Q: The target is the C-terminal domain of a TonB family protein from Enterobacteriaceae. What is its site like?

A: It is a patch of strands, partly hydrophobic, bordered by loops and helices bearing polar and charged side chains.

Q: Here is the target: MPRNNTASRIPGESRVKGHLNRFKRYPADARKRARSGISVVTFTVNAAGEVIGSSLTSSSGTRSLDREAIEVLERARPLPSPPTERLKGGIYSVMMPISFDLTELSRS

And here is the starting design, an 84-residue helical minibinder: SDNEEAFKKFRDLLSKKGKDNREALKKLIRELKRELEKRASDKFDRGIINILSQMESKVDRGRISKRDIRNFAFLYKYVIEELQ

The two are predicted to dock like this:
């Protein structure tokens, strides 16, 4: 993981992506059925990194993948704090695609 | 906003049938993959690249779904707006 990349346009968001990826689980039923895809979630965080709201913005087509995309937000609390300049009224809203790709299973 | 209008035009294009529309879709998918690959060293972005490759294959086979169209549009917005 030796790549040093400071090209992130949103400070802190790359930390959120890495954080969620560490807590993400591939649901067993989806794994057995070789289901893959993307669940798009929208969530809000406060200055402390607490998730104060979340919703499924677009389904992957697989209920257990969608459920995990929401549940990972709870399991990974608290999230890395958002940059101060991103807070609007003390809240930062994030739309994030949570991908489930079968190749990640061969690497675990 | 301009991004929302482009998003709607993109969705309209994706919903149309035809060989030219499929080639335009594949070109856009390849474009997004290239943008992600410029910085892609983390598993989060690599997962998105792999999903985009699956979508490209579906376009070739004529098996693109309404869900695929919607999710690609969100990925397009996410990649272009976050990276730009």
């Amino acid at each position: 993981m030796p790549r040093n990349n400071t090209a992130s346009r949103i400070p802190g968001e790359s930390r959120v992506k890495g954080h969620l990826n560490r807590f993400k689980r591939y649901p067993a039923d989806a794994r057995k059925r070789a289901r893959s895809g993307i669940s798009v979630v929208t969530f809000t965080v406060n200055a402390a990194g607490e998730v104060i709201g979340s919703s499924l913005t677009s389904s992957s087509g697989t209920r257990s993948l969608d459920r995990e995309a929401i549940e990972v937000l709870e399991r990974a609390r608290p999230l890395p704090s958002p940059p101060t300049e991103r807070l609007k009224g003390g809240i930062y809203s994030v739309m994030m695609p949570i991908s489930f790709d079968l190749t990640e299973l061969s690497r675990s | 906003s301009d991004n929302e209008e482009a998003f709607k035009k993109f969705r309209d294009l994706l919903s149309k049938k035809g060989k030219d529309n499929r080639e335009a879709l594949k070109k856009l998918i390849r474009e997004l993959k290239r943008e992600l690959e410029k910085r892609a060293s983390d598993k989060f972005d690599r997962g998105i690249i792999n999903i985009l490759s699956q979508m490209e294959s579906k376009v070739d086979r004529g098996r693109i779904s309404k869900r695929d169209i919607r999710n690609f549009a969100f990925l397009y917005k996410y990649v272009i707006e976050e990276l730009q």

How are its variants judged?

A: Each is made from the reference, the best design so far, and compared with it. All structures and outcomes are computed, and none has been checked by experiment.

Q: What does K43E+Q54R+R67Y do to the binder?

A: It ranks worse and is dropped. Binder Glu43 gains a hydrogen bond to target Asn21, Arg54 forms a salt bridge with target Asp101, and Tyr67 adds target Ser59 to the arginine's contacts with Ser60 and Gly61. These apparent gains leave the decline unexplained.

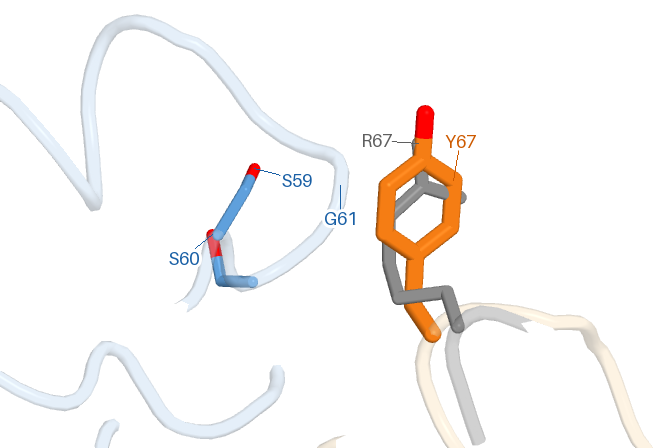
R67Y beside target Ser59, Ser60 and Gly61, with the old side chain gray, the new one orange and target residues blue. Throughout, dashed lines are the polar contacts of just the one model drawn; the text goes by what most predictions agree on, which may be fewer bonds.

Q: What about F74Y?

A: This mutation is predicted to be helpful and enters the reference. On binder helix 4, either ring lies against target Val40, Thr57, Ser58 and Met95. A hydroxyl may suit this partly polar patch, although the unchanged contacts offer no clear reason.

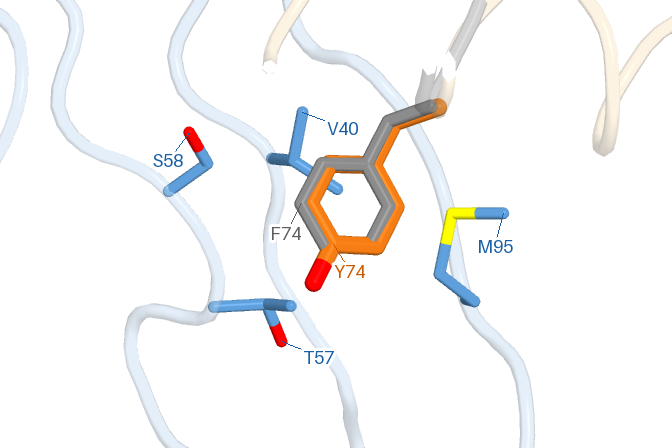
F74Y against target Val40, Thr57, Ser58 and Met95.

Q: How does K43E+I48L+L75F+L83M fare?

A: It ranks far worse, and the binder cannot be placed reliably. In the reference, binder Leu75 rests on target Ile38 and Pro97, while the other three positions make little or no contact. Phenylalanine may crowd that spot, but its effect is not isolated.

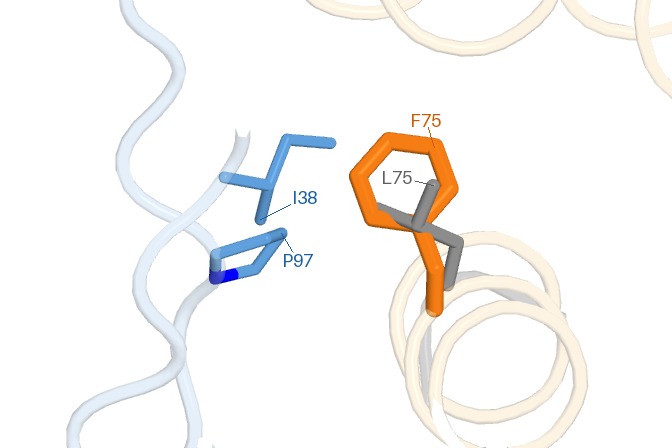
L75F near target Ile38 and Pro97, overlaid on the reference pose.

Q: And F44W+G47L+Y78W+L83W?

A: The set is predicted to be very harmful. Binder Trp44 keeps the phenylalanine's contacts with target Lys17 and Met96 and adds Leu20, Asn21 and Ile98. Binder Leu47 reaches target Glu104, and Trp78 spreads from target Pro97 to Lys17 and Met95. The added bulk touches more surface, but perhaps fits it less well.

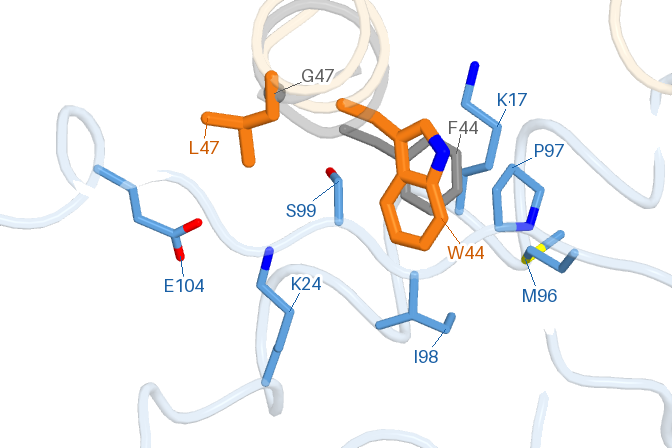
F44W+G47L among target residues including Lys17, Met96, Ile98 and Glu104.

Q: What happens with D45A?

A: The variant ranks far worse. Asp45, on binder helix 3, forms a salt bridge with target Lys17. Alanine has no charge to offer, and the predicted arrangement becomes uncertain. As the only mutation, it suggests that this charge pair anchors the interface.

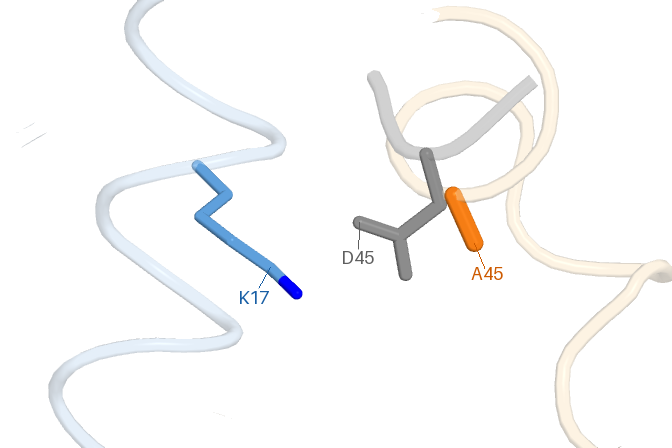
D45A opposite target Lys17, overlaid on the reference pose.

Q: How about K9F+F44Y+E82L?

A: Together they are predicted to be very harmful, leaving no dependable placement. In the reference, binder Lys9 has no lasting target contact, Phe44 lies on target Lys17 and Met96, and Glu82 sits near the like charge of target Glu13. Those contacts do not identify the cause.

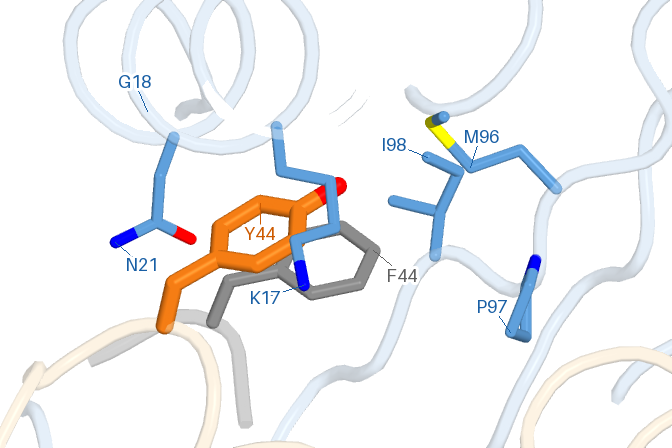
F44Y near target Lys17, Asn21, Met96 and Pro97, overlaid on the reference pose.

Q: Where does N50A+I51T+Y74V rank?

A: Far worse, with its position on the target unresolved. Binder Asn50 normally hydrogen-bonds to target Asp101 and Thr103, which alanine's side chain cannot do. Threonine makes binder Ile51's contact with target Gly37 and Ile38 more polar, and valine lacks Tyr74's reach across the strands. Any of these could contribute.

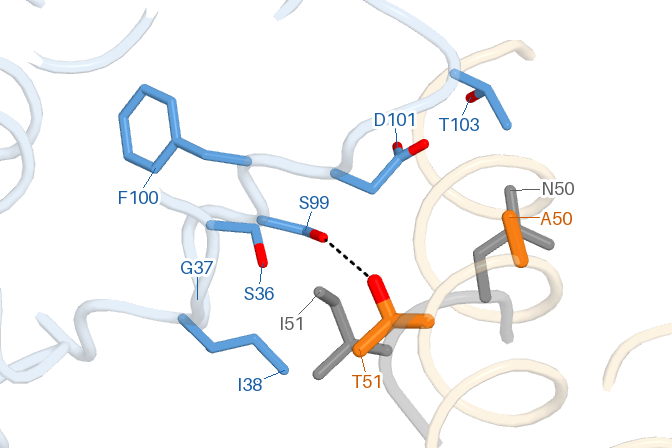
N50A+I51T with target Gly37, Ile38, Asp101 and Thr103.

Q: What comes of K43G+Q54E+E82L?

A: It ranks better, so all three join Tyr74 in the reference. Binder Glu54 keeps the glutamine's hydrogen bond to target Ser36, and now lies against Leu102 and bonds to its backbone, though it trades a bond to Asp101 for a nearby like charge. Binder Leu82 removes a likely repulsion with target Glu13, while position 43 still only grazes target Asn21. The credit cannot be divided.

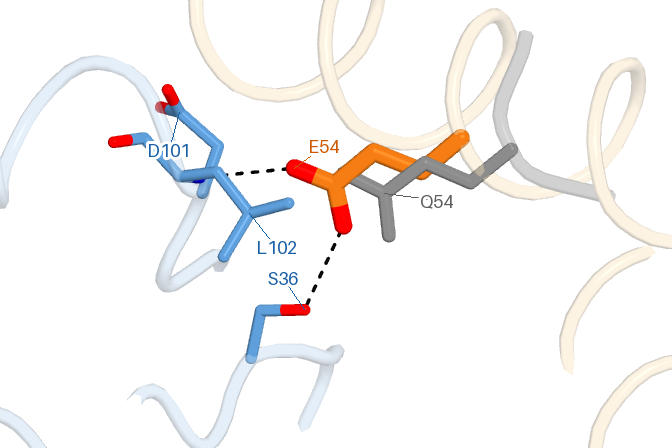
Q54E beside target Ser36, Asp101 and Leu102.

Q: What is predicted for G47S+N71L+L75F?

A: It ranks far worse, and no trustworthy complex emerges. Binder Asn71 hydrogen-bonds to target Ser58 and the backbone of Ser59, bonds that leucine cannot supply. That loss is plausible as a cause, but so is added bulk at binder positions 47 and 75.

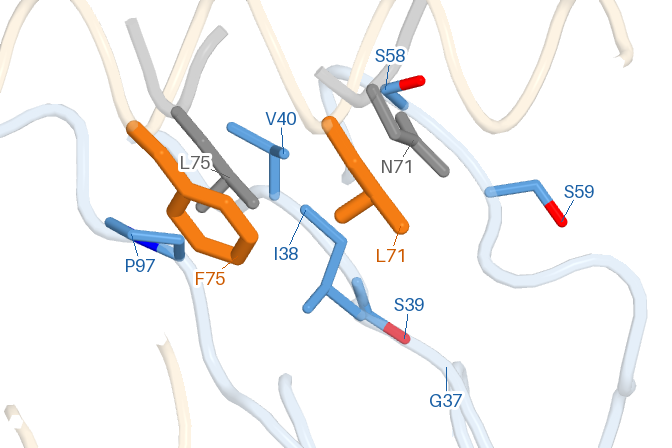
N71L+L75F near target Ile38, Ser58, Ser59 and Pro97, overlaid on the reference pose.

Q: And R39I+D45K+R67N?

A: This combination is predicted to be very harmful, with the docking left uncertain. Binder Lys45 would put a positive charge opposite target Lys17, removing the same salt bridge as D45A. Shortening binder Arg67 may also cost its contact with target Ser60 and Gly61.

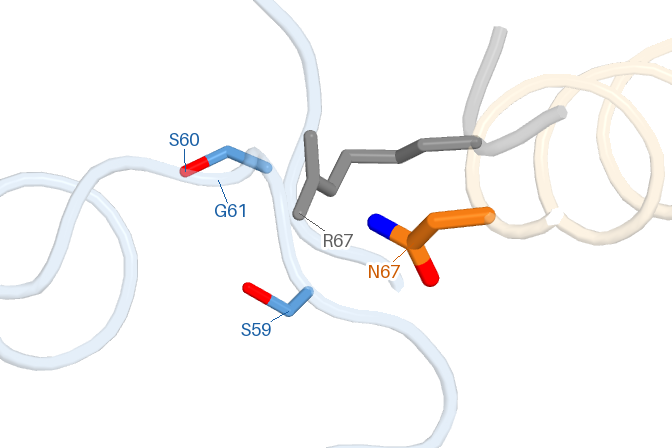
R67N beside target Ser59, Ser60 and Gly61, overlaid on the reference pose.

Q: What does L75E do?

A: It ranks far worse, and the binder loses its well-defined placement. Binder Leu75 covers target Ile38 and Pro97, both nonpolar. A glutamate there would probably have to shed water with no positive partner to compensate.

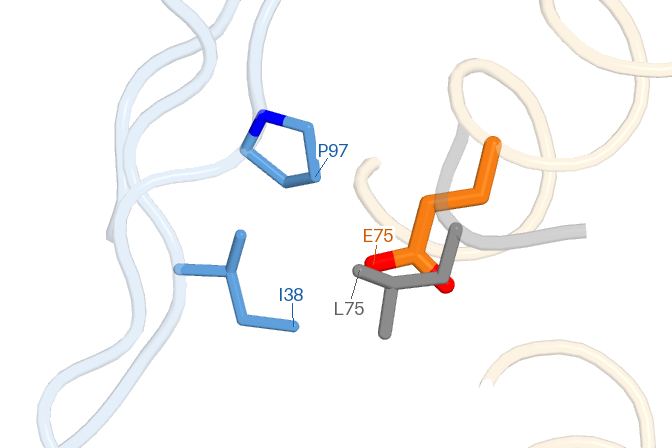
L75E with target Ile38 and Pro97.

Q: How does S41Q+F44H+L82Y compare?

A: The variant ranks far worse and sits differently on the target. Binder position 41, in a loop, loses its hydrogen bond to target Arg9. Binder His44 meets target Ser93 and Met95, whereas phenylalanine lay on Lys17, Asn21 and Met96. The smaller, more polar ring may hold that patch poorly, though it is not tested alone.

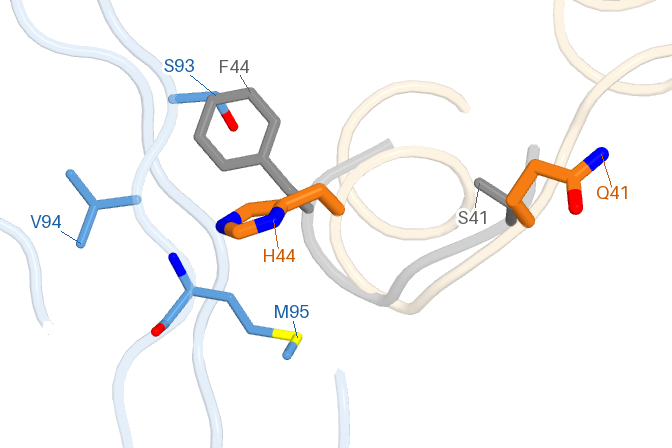
S41Q+F44H near target Ser93, Val94 and Met95, with the old binder overlaid on the new pose.

Q: What about A24E?

A: It is predicted to be harmless, ranking about level, and is not kept. Neither residue at this position on binder helix 2 makes lasting contact with the target, which probably explains the tolerance.

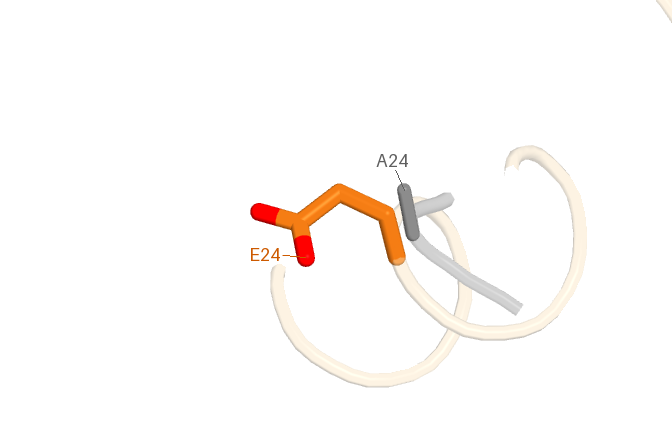
A24E, with no target residue close enough to draw.

Q: And R39K+Y74K+L75T+L82E?

A: That one ranks far worse and has no reliable pose. The binder gives up its ring over target Val40 and Met95 and its leucine over Ile38 and Pro97 for more polar side chains, likely poor partners for these strands. Binder Glu82 could also restore repulsion with target Glu13.

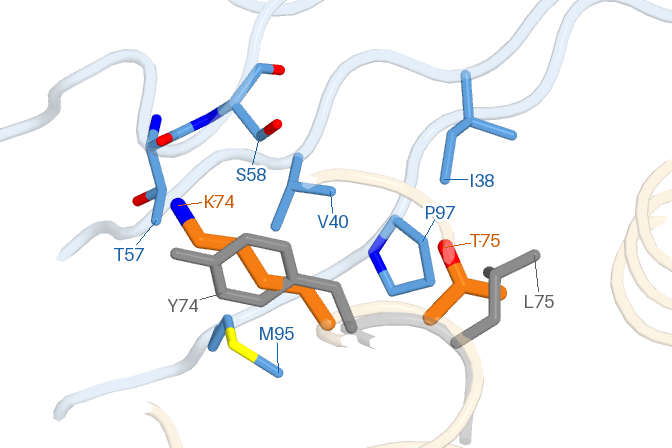
Y74K+L75T near target Ile38, Val40, Met95 and Pro97, overlaid on the reference pose.

Q: How does S41G+G43K+Y74F turn out?

A: It ranks about the same, so the reference stands. Binder Gly41 loses the bond to target Arg9, Phe74 covers the same residues as tyrosine, and binder Tyr78 gains a hydrogen bond to target Lys17. Neither Ser41 nor the hydroxyl of Tyr74 seems essential to the binder, although opposing effects may cancel.

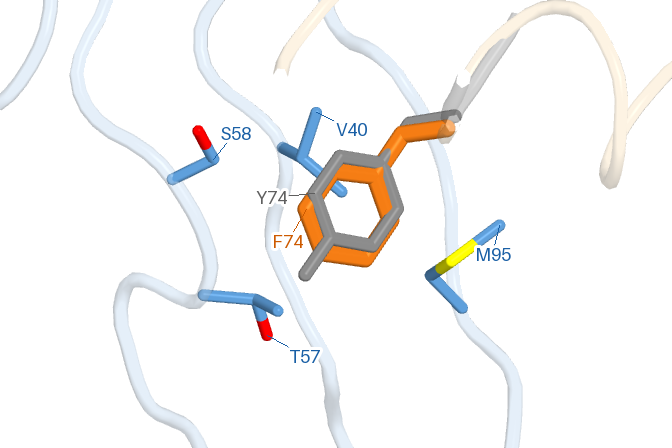
Y74F against target Val40, Thr57, Ser58 and Met95.

Q: What happens with S41L+F44L+R70E+Y78F?

A: These are predicted to be very harmful together, and the binder's placement is doubtful. It loses the aromatic ring lying on target Lys17, Asn21 and Met96, plus the side chains that hydrogen-bond to target Arg9 and Ser58. No single mutation can be blamed.

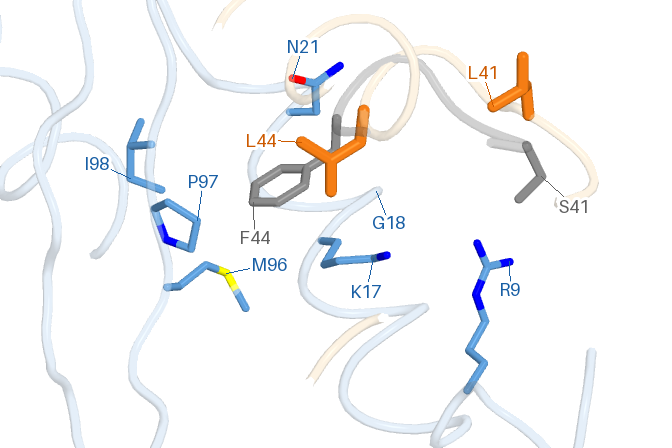
S41L+F44L near target Arg9, Lys17, Asn21 and Met96, overlaid on the reference pose.

Q: And N21D+F44Y+L75I+Y78F?

A: This variant ranks better and becomes the reference. Binder Tyr44 retains the phenylalanine's contacts and adds target Pro97, including a hydrogen bond to its backbone. Binder Ile75 still covers target Ile38 and Pro97, and Phe78 extends from target Pro97 to Glu13, Lys17, Met95 and Met96. Binder Asp42 gains a salt bridge with target Lys17, while binder Asp21 stays out of steady contact. Better packing may explain the gain, but the mutations are not separated. F44Y and Y78F both appear in losing variants too, so their company seems to matter.

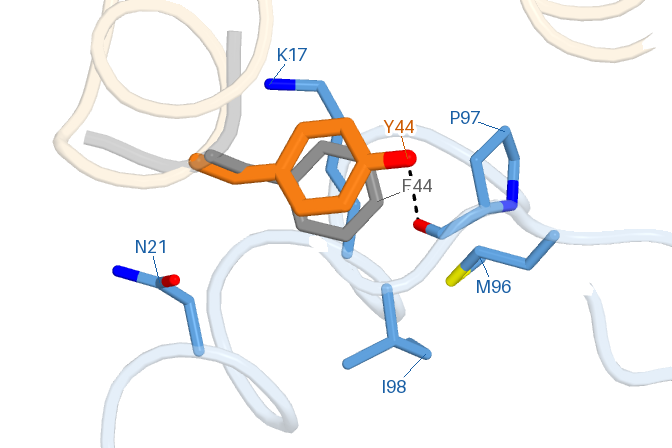
F44Y among target Lys17, Asn21, Met96, Pro97 and Ile98.

Q: Which design is best overall?

A: That last one, carrying N21D+K43G+F44Y+Q54E+F74Y+L75I+Y78F+E82L. It ranks far better than the start, and its interface is predicted with confidence.

Its sequence is: SDNEEAFKKFRDLLSKKGKDDREALKKLIRELKRELEKRASDGYDRGIINILSEMESKVDRGRISKRDIRNFAYIYKFVIELLQ

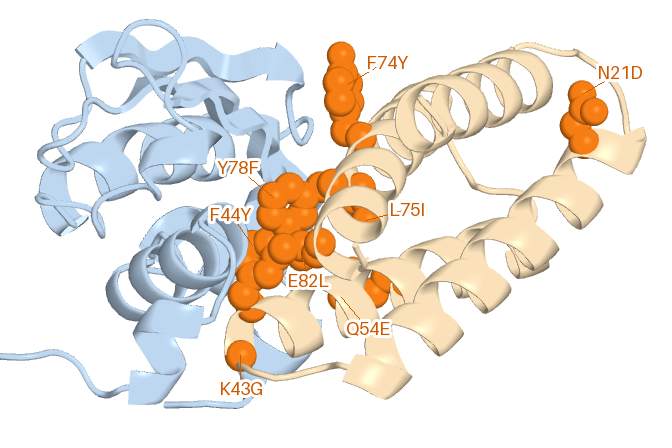
The final complex, with the target pale blue, the binder pale orange and side chains that differ from the start as orange spheres.

Q: What does this target want from a binder?

A: The predictions favor a hydrophobic center on binder helices 3 and 4. That means aromatic rings at 44 and 78 around target Lys17, Met96 and Pro97, tyrosine or phenylalanine at 74 over target Val40 and Met95, and leucine or isoleucine at 75 over target Ile38 and Pro97.

Around it they favor matched polar partners, most clearly binder Asp45 opposite target Lys17. With support only from combined mutations, they also favor binder Asn50 by target Asp101 and Thr103, Asn71 by target Ser58 and Ser59, Glu54 by target Ser36 and Leu102, and an uncharged Leu82 by target Glu13.

The clearest things to avoid in the binder are losing the acid at 45 and introducing one at 75. Variants with phenylalanine at 75, nonaromatic residues at 44 or 74, or several added tryptophans also rank far worse, and extra contacts alone do not ensure a better prediction.